# Fitting a helical minibinder to the charged face of an RsbRD domain

A surface crowded with carboxylates, lysines and arginines poses an awkward chemical problem: a binder has to cover the nonpolar patches between them while compensating any charge it takes out of water. Here that surface belonged to a Listeriaceae protein containing an RsbT co-antagonist RsbRD N-terminal domain, and the binder was 73 residues long.

Target sequence: MSSVMRFLSDHTEEAVDYWISTYYVTSEEYQARKYTPGYIDAHRKETITLLKLALLNEESIPTNAKSMGEDRYDMQTSFKDALTSHMSFYRAMNEFLIIHYTKRTFFCVEEEFLDALLKLRKYEAASMEQLIAGYTMQEGLEAPTA

Starting binder: SRWERLLRRAIRNYRENLQIAKELLEEVEAAGGEDAEEERARVLDLRDDFIDFFGAYVRYAKAAFGIVPADVL

The two are predicted to dock like this:
């Protein structure tokens, strides 16, 4: 794992909090659920844990992204909202690294920094494909909810 | 229902992810290296997170739907 990815792995709570306060707060899901006891806190903790896993084992990304898509359909999150939030998550991770690289909160050669940003772009592309697959597959197999 | 399906998926996913964390721990311990102790700590932290989530989802699924881990594929 690169020093840049180690930094992100050791600061996952801060990175996820940056995403929530900057992007997720404006989502339909957040606005619908912000007064549901425990929902936002549980989603935050789950997001942090899945980010930790993704950074330690990128092979898990496709399976977990597909499950996220299935989950969002079952929770009645709109397709647009699910896609927008997923895209903004990876945008937020890149921005978090740029902010801290600029502030010198961590140190690396520029090539390592740029490689990490590109790697996050590759993770987003792979995970988005599977999010869509999970959402649309679940939509096609839908059973009535009680 | 959608909620029962979501909870069953969560239980299955966290069980599988806990197994992944166990496999990562074996790999880190076998590989060694300069950062082995730090990497081990990260994997143990991850494992503990999945244990907590698995327990929470199992308790809720049992209370709400009578679902136990043996019922989940």
């Amino acid at each position: 794992m690169s020093s840049v990815m180690r930094f992100l792995s050791d600061h996952t709570e801060e990175a996820v909090d940056y995403w929530i306060s900057t992007y997720y707060v404006t989502s339909e899901e957040y606005q619908a659920r912000k007064y549901t006891p425990g929902y936002i806190d549980a989603h935050r903790k789950e997001t942090i844990t899945l980010l930790k896993l993704a950074l330690l084992n990128e092979e898990s990304i496709p399976t977990n992204a597909k499950s996220m898509g299935e989950d969002r359909y079952d929770m009645q999150t709109s397709f647009k909202d699910a896609l927008t939030s997923h895209m903004s998550f990876y945008r937020a991770m890149n921005e978090f690294l740029i902010i801290h690289y600029t502030k010198r909160t961590f140190f690396c050669v520029e090539e390592e920094f740029l490689d990490a940003l590109l790697k996050l772009r590759k993770y987003e592309a792979a995970s988005m494909e599977q999010l869509i697959a999970g959402y649309t597959m679940q939509e096609g197999l839908e059973a009535p909810t009680a | 229902s959608r909620w029962e399906r979501l909870l069953r998926r969560a239980i299955r996913n966290y069980r599988e992810n806990l197994q992944i964390a166990k496999e990562l721990l074996e790999e880190v311990e076998a590989a060694g290296g300069e950062d082995a102790e730090e990497e081990r700590a990260r994997v143990l932290d991850l494992r503990d997170d999945f244990i907590d989530f698995f327990g929470a989802y199992v308790r809720y699924a049992k209370a709400a739907f009578g679902i136990v881990p043996a019922d989940v594929l």

Nobody measured binding, so every structure and outcome here is a computational prediction. Each design made one replacement in the incumbent, the best binder up to that point.

## Helix 1 and the acidic patch

Variant R9Y had far lower predicted affinity than the starting binder. The binder's R9 had rested against target S67 and E70 and formed salt bridges with E70, D71 and D74. With tyrosine, no reliable binding arrangement emerged, plausibly because a neutral ring could not compensate that cluster of negative charge.

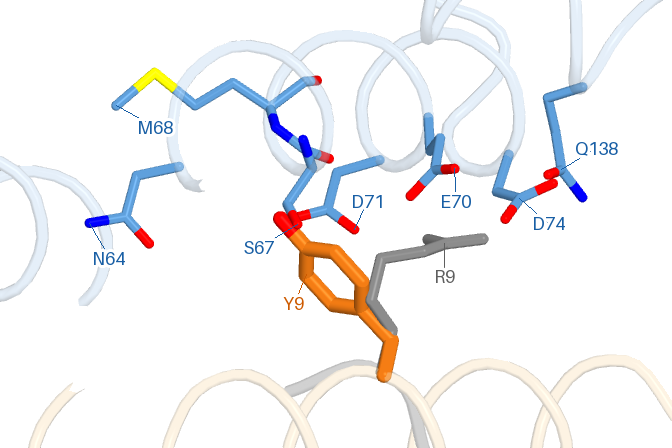
R9Y laid onto the earlier pose, with the old side chain gray, the new one orange and target residues, including E70, D71 and D74, blue. The close-ups each come from a single predicted structure, whose polar contacts are dashed; a bond that most other predictions lack is treated as absent in the text.

With R5Y in place, the target was predicted to be engaged much less well than by the incumbent. One turn from R9, the binder's salt bridge to target D74 became simple packing, and R9 shifted its packing from target S67 to D71. Touching the aspartate was apparently a poor substitute for pairing with its charge.

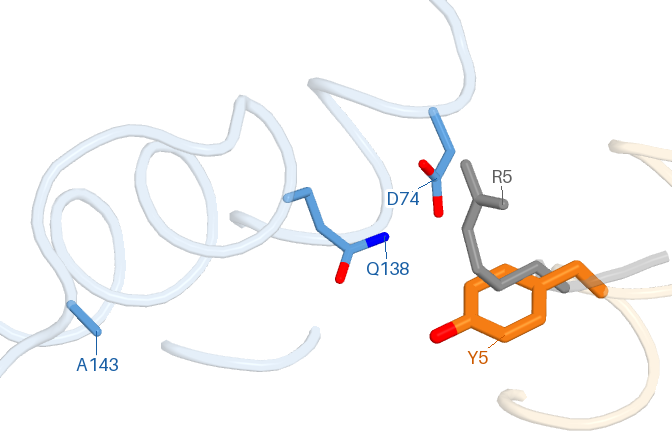
R5Y beside target D74, Q138 and A143.

With R9V, modelled binding weakened sharply. The binder could no longer be placed with confidence. Valine is short, uncharged and poorly suited to helices, and probably offered nothing in exchange for arginine's salt bridges.

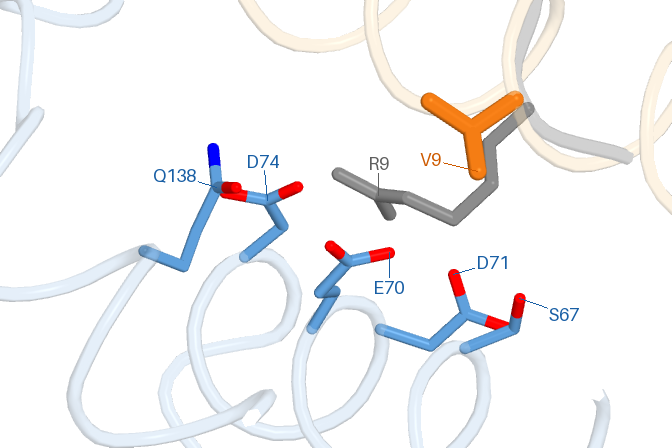
R9V laid onto the earlier pose, near target S67, E70, D71 and D74.

Grafting L6M onto the incumbent improved its predicted grip, and the replacement was kept. Both side chains lay against target D74 and M75, so the contacts did not explain the gain. Flexible, unbranched methionine may simply have fitted that surface more comfortably.

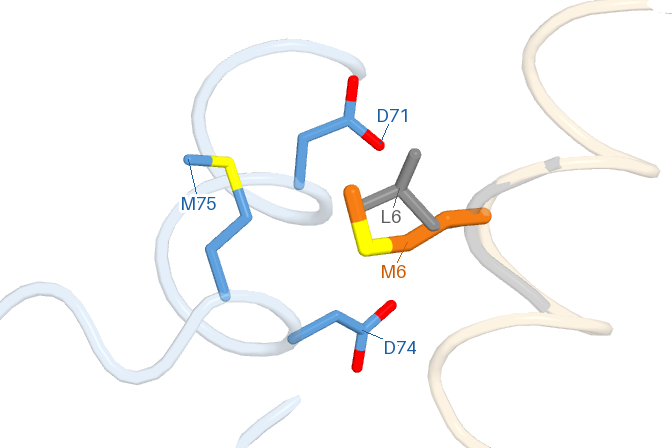
L6M beside target D71, D74 and M75.

Variant I20S had lower computed affinity than the new incumbent. Further along helix 1, isoleucine had leaned on target N57, whereas serine found no lasting partner. Binder Y14 gained packing against target E46, but this seemingly did not repay the lost coverage.

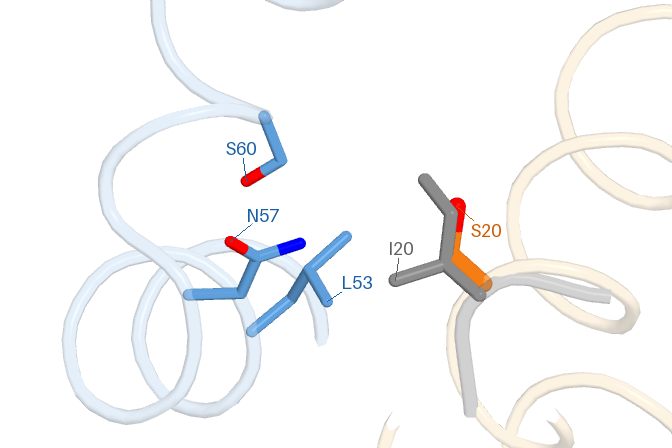
I20S with target L53, N57 and S60.

With R9P in place, predicted engagement was far poorer than the incumbent's. No dependable complex was modelled. Proline removed the charge that had faced the target's acidic patch and, lacking a backbone amide hydrogen, may also have disturbed helix 1.

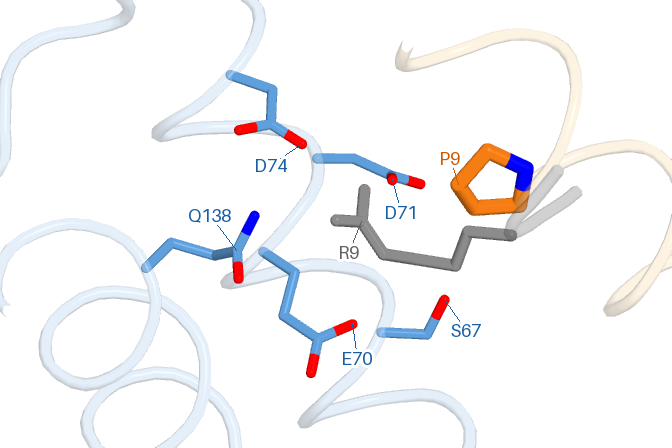
R9P with target S67, E70, D71 and D74.

With R5K, predicted binding weakened. In the incumbent, R5 bridged to both target D74 and E142. Lysine kept D74 but exchanged E142 for a hydrogen bond to target Q138. Together with the larger loss for tyrosine, this suggested that positive charge helped and that arginine's broad guanidinium group spanned the acids best.

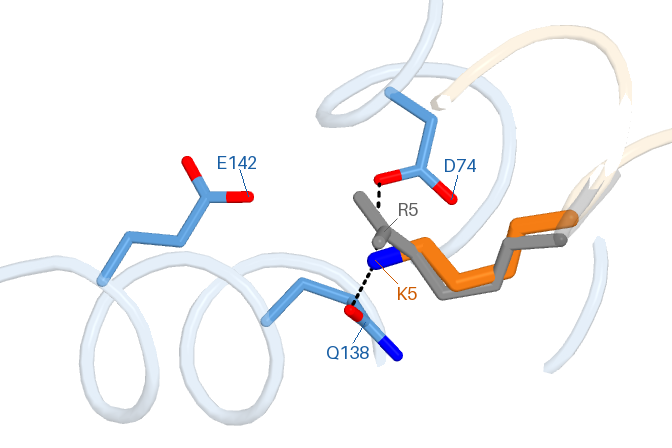
R5K with target D74, Q138 and E142.

## Helix 2 and the surface around target T49

Introducing D49S tightened the modelled grip, and this design became the incumbent, with L6M retained. The binder's aspartate had hydrogen-bonded to target T49 and formed a salt bridge with K52. Serine stayed against T49, with a backbone hydrogen bond to it, and also hydrogen-bonded to K52.

Elsewhere, binder L46 reached target L56 and binder D52 gained a salt bridge to target K45, although hydrogen bonds to target E46 and the contact of binder N17 with target L53 were lost. The smaller side chain may have let helix 2 settle more favorably.

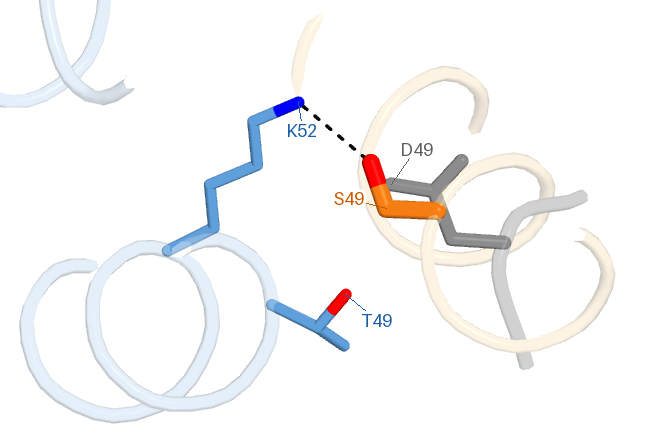
D49S facing target T49 and K52.

Variant F53L had about the same predicted affinity as the incumbent and was not kept. Phenylalanine had covered target A42, K45 and E46, while leucine covered K45, E46 and T49. A sizeable nonpolar group seemed sufficient here, with or without a ring.

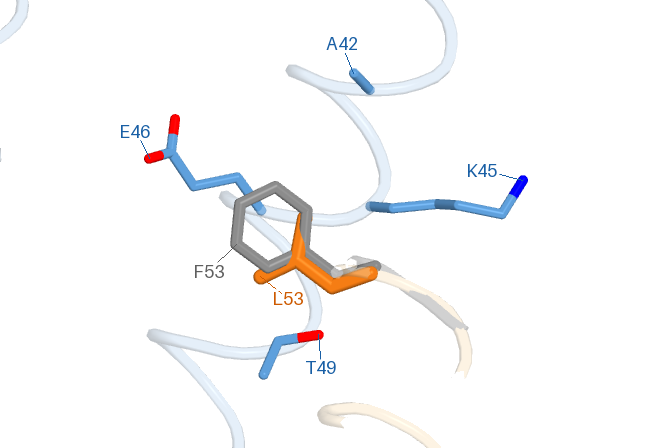
F53L with target A42, K45, E46 and T49.

With S49T in place, the target was engaged far less well in the prediction. Threonine still touched target T49 but lost serine's hydrogen bonds to T49 and K52, and binder L46 came away from target K52 and L56. An extra methyl group so near the backbone may have changed how the helix sat.

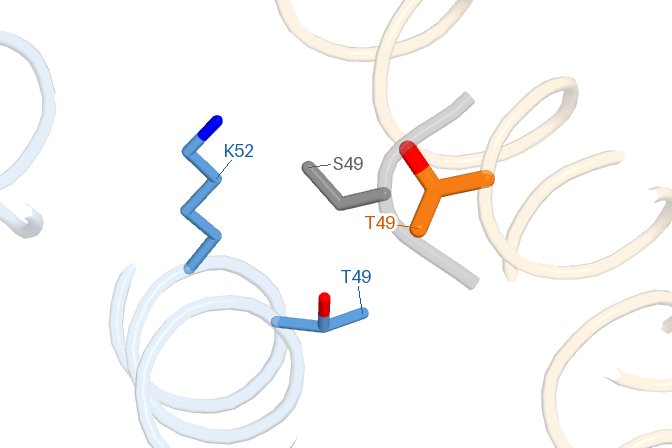
S49T beside target T49 and K52.

With Y60R, computed binding weakened. Late in helix 2, tyrosine had lain against target T36, G38 and Y39 and hydrogen-bonded to R33. Arginine instead touched target Y39 and M75 and formed salt bridges with E46 and D71, but also approached target R72. That repulsion and the lost loop contacts may have outweighed the new charge pairs.

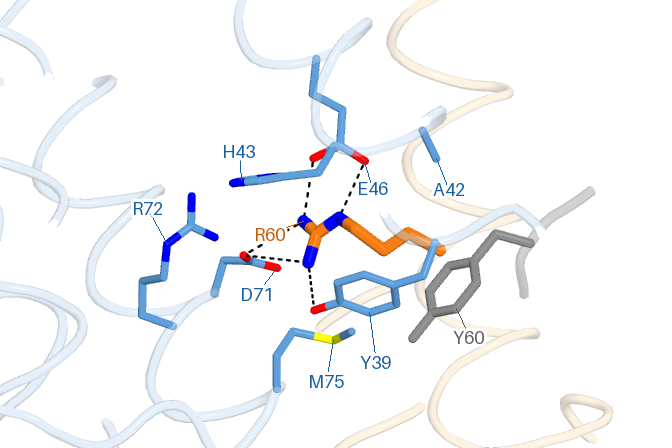
Y60R among target Y39, E46, D71, R72 and M75.

## The amino-terminal end of helix 1

Grafting R9Y onto the incumbent, which now carried L6M+D49S, greatly loosened its predicted grip. This time a complex could be modelled: tyrosine touched only target S67, and the bridges from this position to E70, D71 and D74 were gone. Binder N13 also lost its hydrogen bond to S67. Missing charge again seemed the likeliest cause.

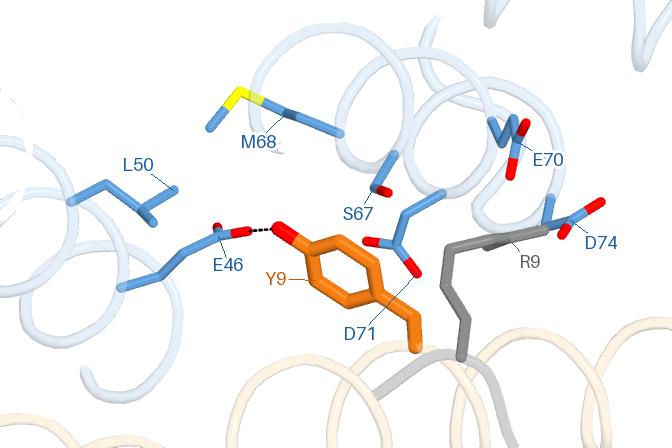
R9Y among target S67, E70, D71 and D74.

Variant W3T had lower expected affinity than the incumbent. Tryptophan had rested on target M75, while threonine made no persistent contact, probably because it was too short. On the other helix, binder R42 and L46 also lost touch with target L56.

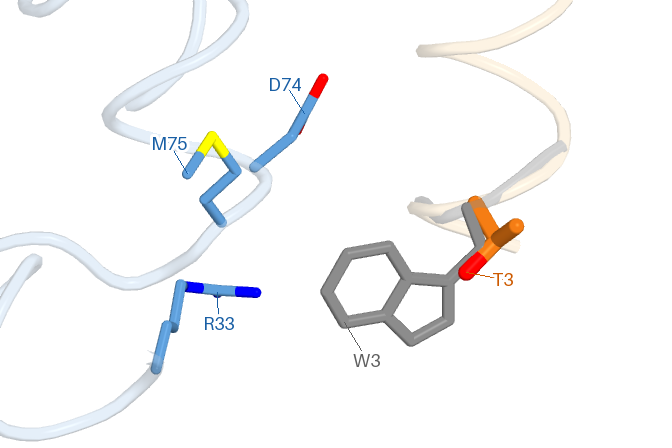
W3T with target R33, D74 and M75.

## Helix 2 and the target's leucines

With R42L in place, modelled engagement fell far below the incumbent's. Arginine had packed against target M1, R6 and L56 and paired with D10, and leucine yielded no trustworthy placement. Arginine's reach and salt bridge were apparently worth more than relief from the like charge of target R6.

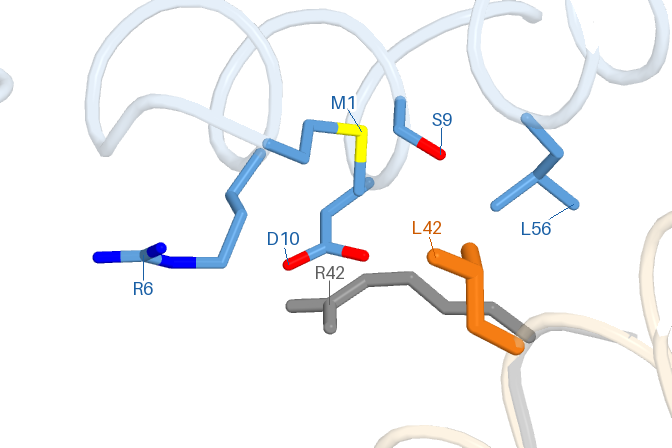
R42L laid onto the earlier pose, near target M1, R6, D10 and L56.

With S49Q, predicted binding weakened greatly. Glutamine hydrogen-bonded to target T49 but lost serine's link to K52. Binder R42 and L46 left target L56, and binder D52 stopped packing against target K45. As with threonine, a side chain larger than serine seemed to unsettle its neighbors. The original aspartate may have partly offset its size by pairing with K52.

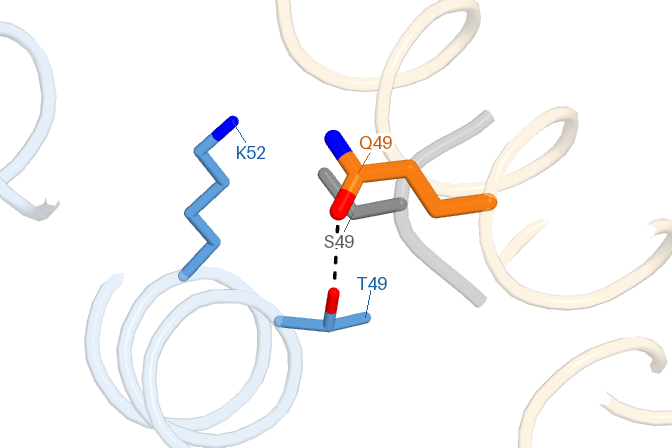
S49Q facing target T49 and K52.

Adding F50I to the incumbent improved its computed grip, and the replacement was kept. Phenylalanine had touched target T49 and L53, whereas isoleucine touched only T49, and binder N17 regained contact with L53. Binder S49 now packed against target K52 instead of hydrogen-bonding to it, and made the opposite exchange at T49. Removing the ring may have eased the fit, though the contacts did not settle the cause.

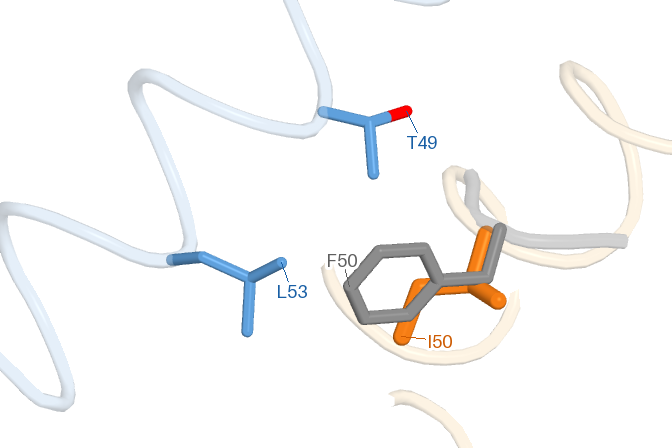
F50I beside target T49 and L53.

## The interface as a whole

The best design was L6M+D49S+F50I, with a confidently modelled interface and far better predicted binding than the start.

Its sequence: SRWERMLRRAIRNYRENLQIAKELLEEVEAAGGEDAEEERARVLDLRDSIIDFFGAYVRYAKAAFGIVPADVL

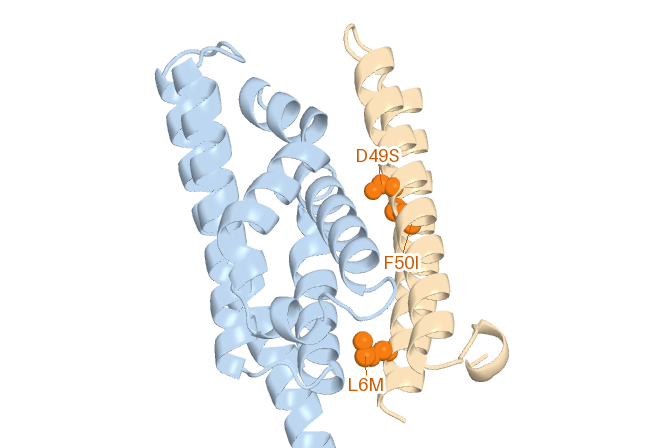
The final complex, with the target pale blue, the binder pale orange and the side chains changed by L6M+D49S+F50I as orange spheres.

The predictions favored arginine at binder positions 5 and 9, facing the target's E70, D71, D74 and E142, and at 42, facing target D10. Every neutral replacement tried at those positions was very costly, and even lysine fell short at 5. For packing, they favored methionine at binder position 6, tryptophan at 3, isoleucine at 20 and 50, and tyrosine at 60, while 53 accepted phenylalanine or leucine. Opposite target T49 and K52, serine suited binder position 49 best. They argued against threonine or glutamine there, small polar residues at 3 or 20, and arginine at 60, even though it added salt bridges.